The target is a bacterial response regulator.

Target sequence: MTEPIKILIVDDEEDFCFFVHKNLTNTGKFEVYVATNGKYGLELAQTKKPDMILLDLIMPDMSGDEVAQALKNNSETENIPITFLTALVTREDSSDGVMKKIGEKYFIAKPVRTLELVGAIVERLEGC

Starting nanobody, numbered sequentially along the chain: QVQLQESGGGLVQAGGSLRLSCAASGNTFRLKSMGWYRQAPGKEREFVAGINIIGSTDYADSVKGRFTISRDNAKNTVYLQMNSLKPEDTAVYYCAVRSRSRERPSELTDYWGQGTQVTVSS

Modelled complex:
């Protein structure tokens, strides 16, 4: 059987984390870990070695940018792909895919439907 | 760096079956979307079948219902089961790591095998 894809979500919105965890797990293709703050997110990234991190930009205490920088500065986590999943960006044109690259960073606007999120996860991992 | 080695090609009568294998080196195989492509003499290489990292498959219209792609991540291997073969299926078959873009499934990547010849006699 195919080994599940390990996803870490770091986002302080507990209801959002619950929905993402439930919906991705229900596909049978993902193993999902949740951190509701940046420090715990860094800990789980190191201990669980996820295949990819979904990361919100706006969080209390430690912003998503600070989490991303810490991940890149740690040799055990520096190669884990990160996609920001945030309300701070908007969709401009619904005819395109949901994931945008701005500079060297990848973004998905909230809200996002489960099928779109799965597609974006696969696309991000295929590009690594 | 990923290296790919195809096997399983050969000569077969129309209506017959063959199973192609593609062995990959590297411990990141499970995170690679894989494809089979083919090229007949004097023609452009064309997409045959693909399988992504979550096991979803897609096929060229010309092979739907006859060919089945699968993968075994424990063996770092992708397979192409080819049934009901026709002379038009005669080509060199290549395994490749698939393009990042799903818009254009025919795109080649940096990682190809050397190919295996399939010849279907009428």
């Amino acid at each position: 059987m195919t080994e599940p894809i390990k996803i870490l979500i770091v986002d302080d919105e507990e209801d959002f984390c619950f929905f993402v965890h439930k919906n991705l797990t229900n596909t049978g293709k993902f193993e999902v870990y949740v951190a509701t703050n940046g420090k715990y997110g860094l800990e789980l990234a190191q201990t669980k070695k996820p295949d990819m991190i979904l990361l919100d930009l706006i969080m209390p205490d430690m912003s998503g940018d600070e989490v991303a920088q810490a991940l890149k500065n740690n040799s055990e986590t520096e190669n884990i792909p990160i996609t920001f999943l945030t309300a701070l960006v908007t969709r401009e044109d619904s005819s395109d895919g949901v994931m945008k690259k701005i500079g060297e960073k990848y973004f998905i606007a909230k809200p996002v439907r489960t099928l779109e999120l799965v597609g974006a996860i696969v696309e991000r991992l295929e590009g690594c | 760096q990923v290296q790919l080695q195809e096997s399983g090609g050969g000569l077969v009568q129309a209506g017959g079956s063959l199973r192609l294998s593609c062995a990959a080196s590297g411990n990141t195989f499970r995170l690679k979307s894989m494809g089979w492509y083919r090229q007949a003499p004097g023609k452009e290489r064309e997409f045959v079948a693909g399988i992504n990292i979550i096991g979803s498959t897609d096929y060229a219209d010309s092979v739907k219902g006859r060919f089945t792609i699968s993968r075994d991540n424990a063996k770092n291997t992708v397979y192409l089961q080819m049934n009901s073969l026709k002379p038009e299926d005669t080509a060199v078959y290549y395994c490749a790591v698939r393009s990042r873009s799903r818009e254009r499934p025919s795109e080649l990547t940096d990682y190809w095998g050397q190919g295996t010849q399939v010849t279907v006699s009428s």

All structures and outcomes here are computed predictions, with no measurements behind them.

The first mutant, S33Q in the nanobody's CDR1, is expected to reduce affinity. S33 hydrogen bonds to target E126 and rests against it, whereas with glutamine the nanobody cannot be placed reliably on the target. The longer amide may be unable to reproduce serine's short-range contact.

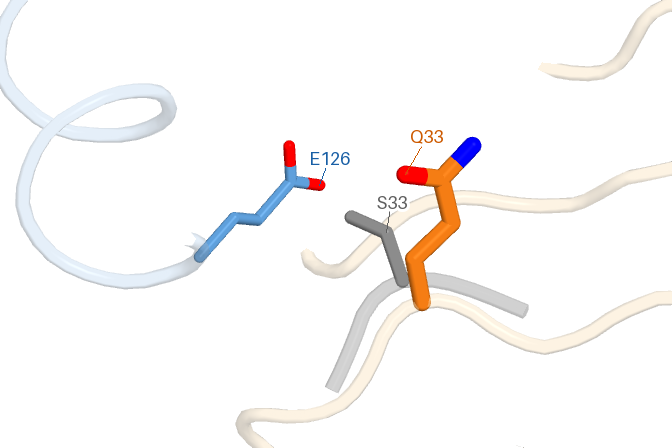
S33Q beside target E126, with the old side chain in gray, the new one in orange and target residues in blue. Here and below, any dashes link polar atoms that lie close in one sampled model; the discussion ignores those that don't recur across predictions.

G55T, in CDR2, leaves predicted affinity about where it was. The glycine has no consistent partner, and threonine adds a hydrogen bond to target K29. A bond to a flexible lysine may be worth little when water can serve equally well. The starting design remains the running best.

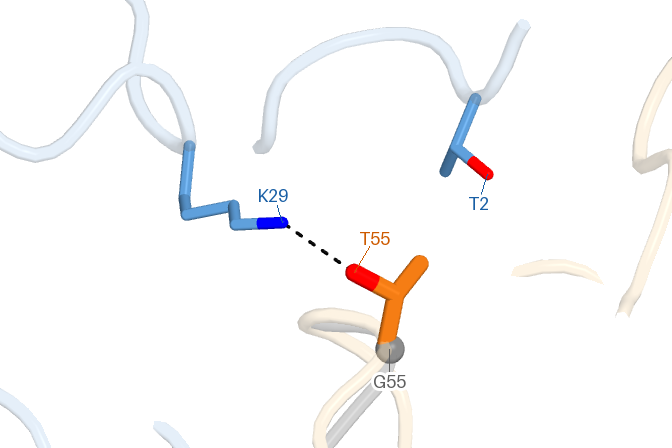
G55T with target T2 and K29.

With N52T, also in CDR2, the modelled interaction gets weaker. N52 only grazes target V122 and E126, yet the threonine mutant has no convincing binding mode. Such light contacts hardly explain the loss, so perhaps asparagine helps shape the loop.

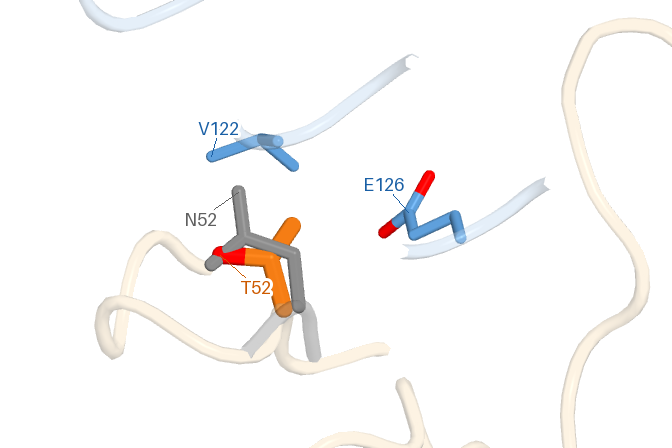
N52T with target V122 and E126.

The CDR1 substitution L31M scores level with the running best and is not kept. Methionine retains leucine's contact with target D51 and also reaches L125. Elsewhere, binder I54 picks up target F30, while binder S33 stops packing against target E126. These changes may simply cancel.

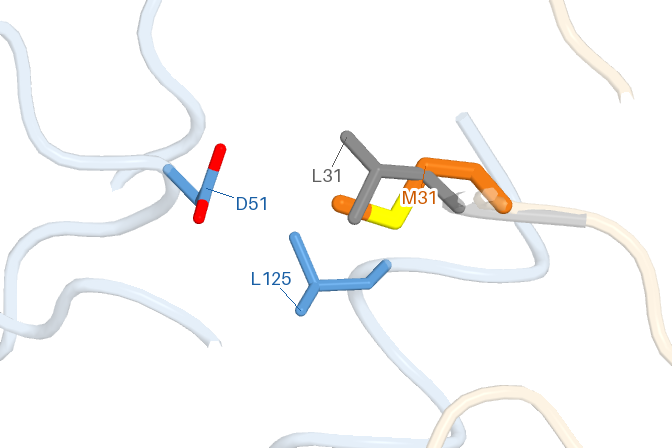
L31M with target D51 and L125.

Next door, R30K makes no appreciable difference to predicted affinity. Arginine forms salt bridges with target E3 and D51. Lysine keeps the D51 bridge and trades E3 for a hydrogen bond to the backbone of target P4, and binder S33 again loses its packing with target E126. Either positive side chain seems to suit this acidic spot, and R30 stays.

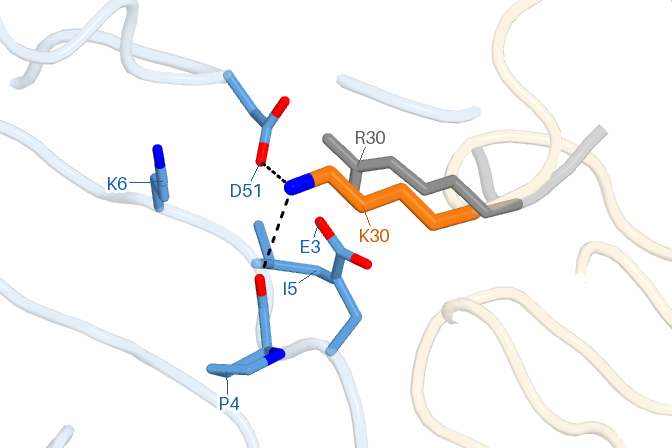
R30K with target E3, P4, I5, K6 and D51.

In CDR3, R100N is also predicted to be neutral. Arginine brushes target E126 and G127, and asparagine brushes only E126, so in this pose there appears to be little to lose. The running best is unchanged.

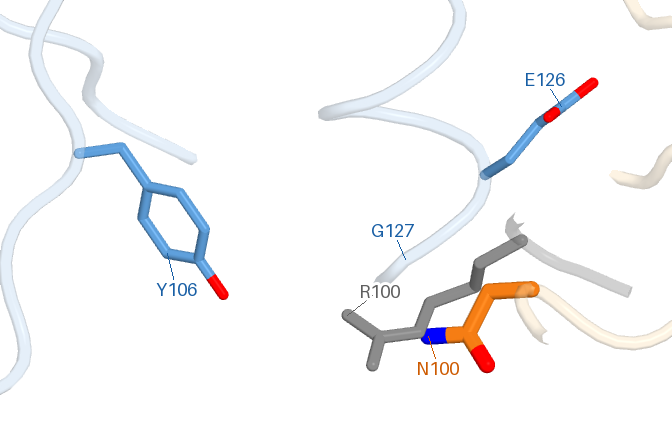
R100N with target Y106, E126 and G127.

I53K, in CDR2, brings a large predicted loss. I53 sits against a hydrophobic patch formed by target I5, on a strand, and V122 and L125, on a helix. With lysine, no dependable complex emerges, probably because burying a charge among those side chains is costly.

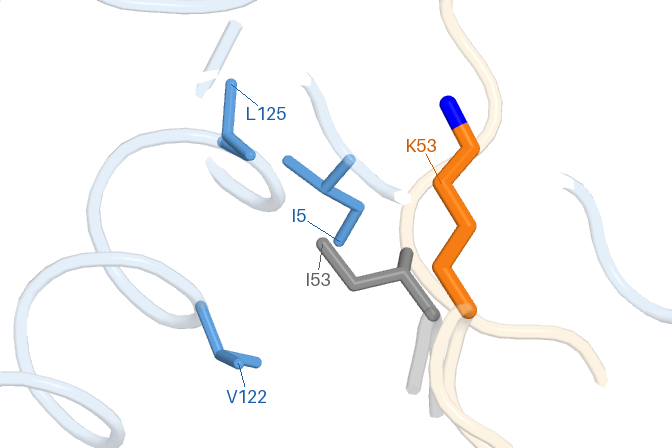
I53K laid onto the earlier design's pose, with target I5, V122 and L125.

Predicted affinity decreases with K32L in CDR1. The lysine has no stable contact with the target, but replacing it leaves the docking uncertain. The contacts don't explain this, though an effect on loop conformation or overall charge is possible.

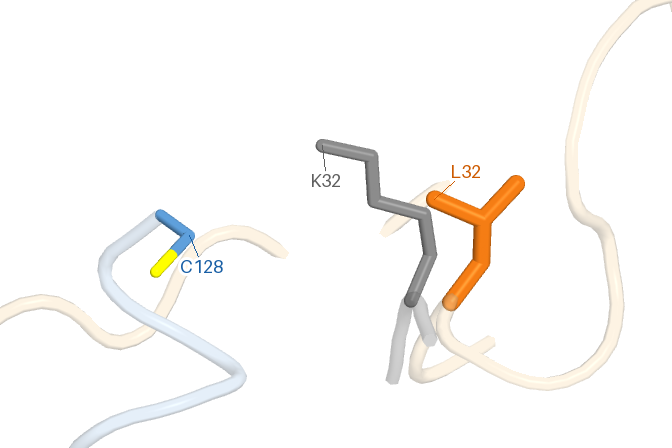
K32L with target C128.

Back in CDR2, I54M scores below the running best. I54 makes a backbone hydrogen bond to target K29 and nestles against K29 and V122, while the methionine mutant finds no well-defined placement. Both residues are hydrophobic, which suggests that isoleucine's compact, branched shape matters.

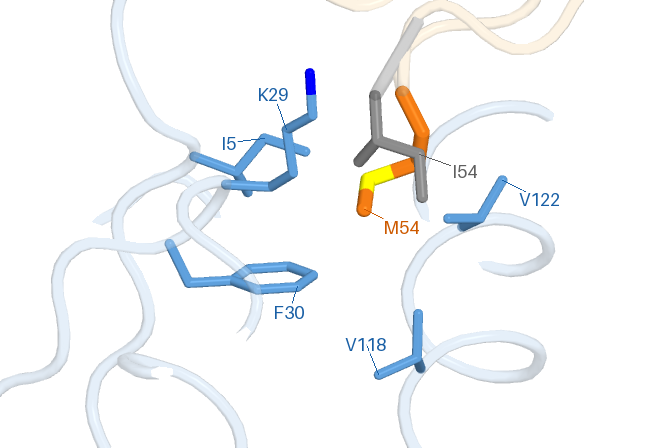
I54M with target I5, K29, F30, V118 and V122.

An aromatic at the same position, I54F, is expected to reduce affinity. The fit against target K29 and V122 again gives way to an unreliable pose. The ring may be too bulky or too flat for the space isoleucine fills.

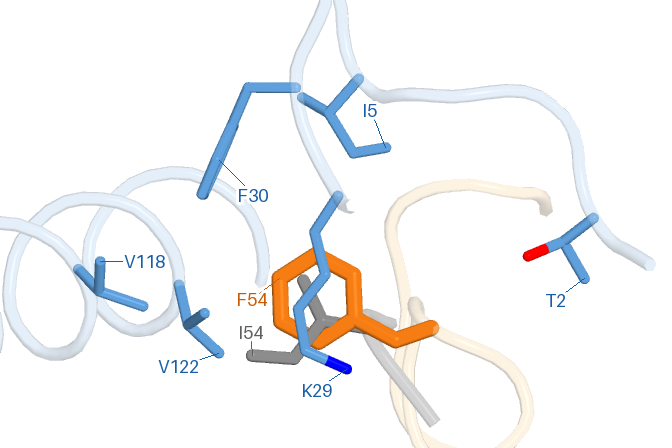
I54F with target T2, I5, K29, F30, V118 and V122.

S101N, in CDR3, is a predicted gain and becomes the running best. Neither serine nor asparagine holds a steady contact with the target, but new contacts appear in CDR1. Binder L31 forms a backbone-to-backbone hydrogen bond with target G127 and leans on C128, and binder K32 settles against target G127. The benefit looks indirect, perhaps through a change in how the loops meet the target's C-terminus.

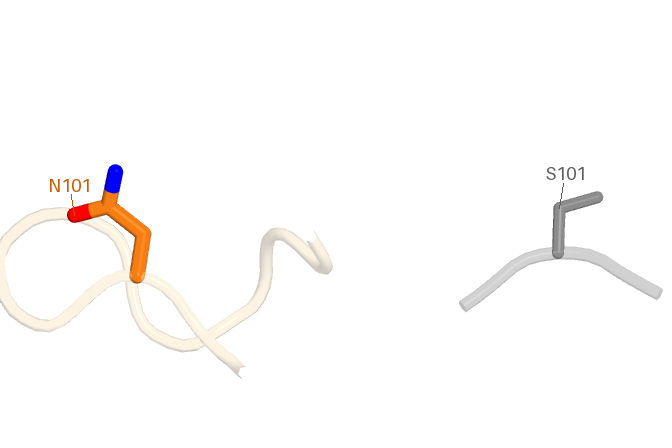
S101N with the old binder laid onto the new pose and no target residue close enough to draw.

On the S101N background, R100Y weakens the modelled interaction. Here R100 hydrogen bonds to the backbone of target E123 and E126, and lies against G127 with a main-chain hydrogen bond to it. Tyrosine merely rests on E123, and the new contacts of binder L31 and K32 disappear. Arginine plausibly suits the exposed carbonyls at the helix end, a role it was not playing when R100N was tolerated.

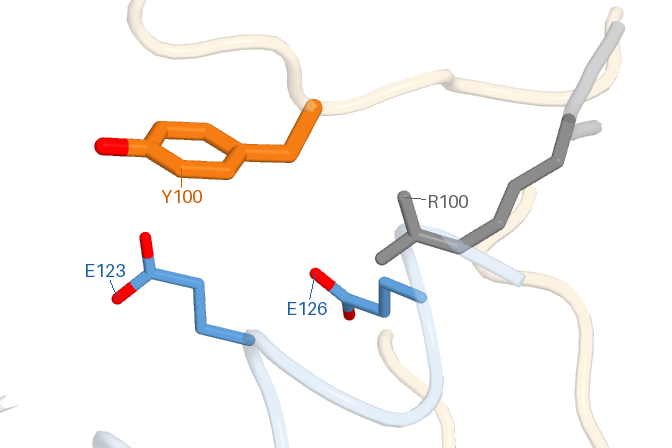
R100Y with target E123 and E126, the old binder laid onto the new pose.

L31K, in CDR1, scores far below the running best. Leucine touches target C128 and shares a backbone hydrogen bond with G127, while the lysine mutant yields no credible complex. Lysine could make the same backbone bond, and methionine was tolerated earlier, so the likely problem is a charge where a nonpolar side chain belongs.

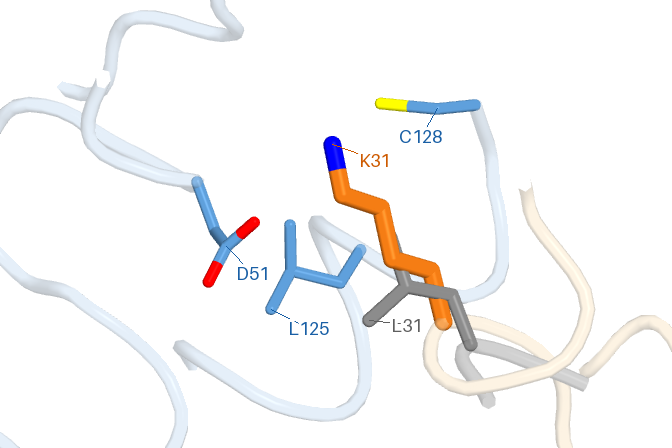
L31K with target D51, L125 and C128.

Predicted affinity increases with S33R in CDR1, which joins S101N in the running best. Arginine gives up serine's hydrogen bond to target E126 and only skims that residue. In CDR2, however, N52 now presses against target V122, and I53 gains a backbone hydrogen bond to target E126. The contacts of binder L31 and K32 with target G127 and C128 are lost.

The gain may come from better seating of CDR2 on the helix. Length alone cannot account for the earlier S33Q result, since arginine is longer still; its charge or the different background could matter.

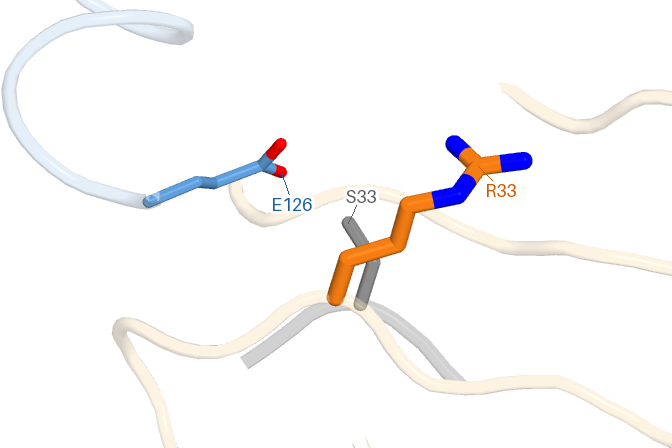
S33R with target E126.

Adding T28S, in CDR1, is expected to enhance affinity, and it is carried forward. The substitution removes just a methyl group, and neither residue engages the target consistently, so the contacts offer no explanation.

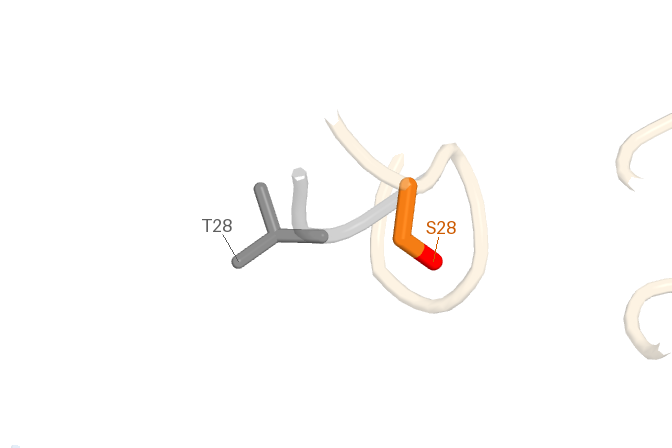
T28S, with no target residue close enough to draw.

With I53W in CDR2, the modelled interaction gets much weaker. Isoleucine now fits against target I5, V122, L125 and E126, with its backbone hydrogen bond to E126, and tryptophan leaves no trustworthy pose. Taken with I53K, this suggests that the patch selects for size as well as hydrophobicity.

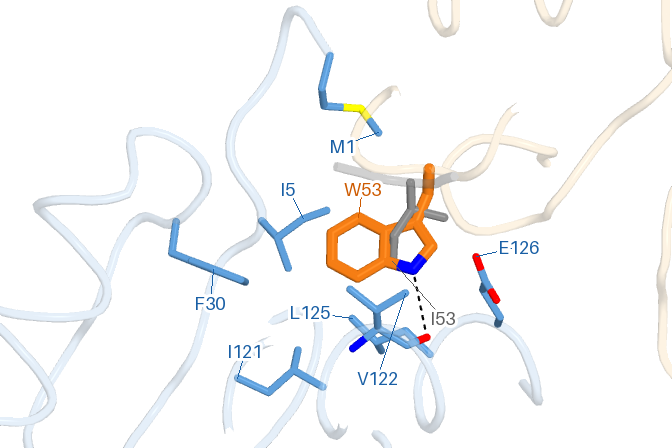
I53W with target M1, I5, F30, I121, V122, L125 and E126.

At the neighbouring position, I54N causes a large predicted loss. I54 still has its backbone hydrogen bond to target K29 and its packing with K29 and V122, but the asparagine mutant cannot be docked with confidence. Asparagine is similar in size, so putting a polar amide against a nonpolar surface is the probable cost.

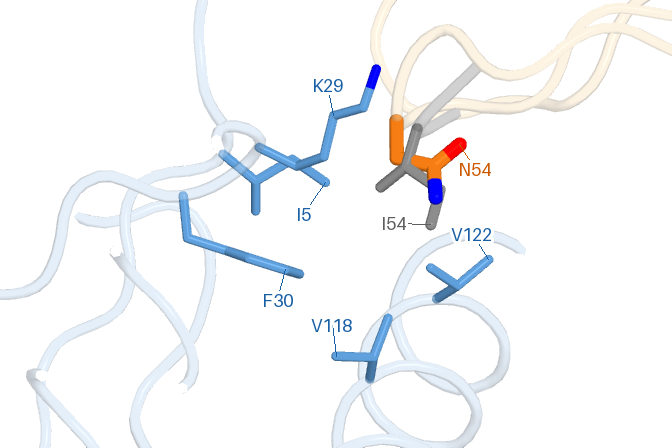
I54N with target I5, K29, F30, V118 and V122.

The best design overall carries T28S, S33R and S101N. It scores far above the starting nanobody, and its interface is predicted with confidence.

Final sequence: QVQLQESGGGLVQAGGSLRLSCAASGNSFRLKRMGWYRQAPGKEREFVAGINIIGSTDYADSVKGRFTISRDNAKNTVYLQMNSLKPEDTAVYYCAVRSRNRERPSELTDYWGQGTQVTVSS

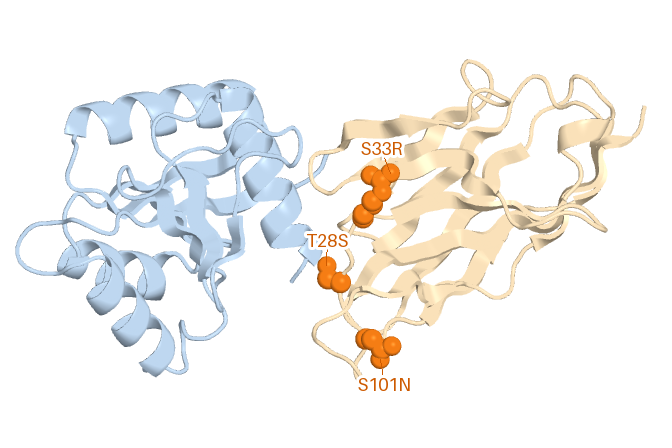
The whole final complex, with the target in pale blue, the binder in pale orange and the side chains that differ from the start as orange spheres.

Against this target, the predictions favor an interface built on two compact, branched hydrophobic residues in CDR2. Binder I53 covers target I5, V122 and L125, binder I54 lies against target K29 and V122, and each adds a backbone hydrogen bond. Beside them, N52 meets target V122 and is preferred over threonine. In CDR1, position 30 suits a positive side chain that pairs with target D51, and position 31 suits leucine or methionine near target L125. In CDR3, R100 hydrogen bonds to the backbone of target G127 and contacts C128, while binder L108 rests against target G127.

The predicted gains come from S28, R33 and N101, which make little or no direct contact and may work by adjusting how the loops sit. Such positions are not automatically free to change, as K32L shows. The predictions disfavor glutamine at 33, tyrosine at 100, and methionine or phenylalanine at 54. Above all, they argue against lysine at 31 or 53, a ring as large as tryptophan at 53, and a polar residue such as asparagine at 54.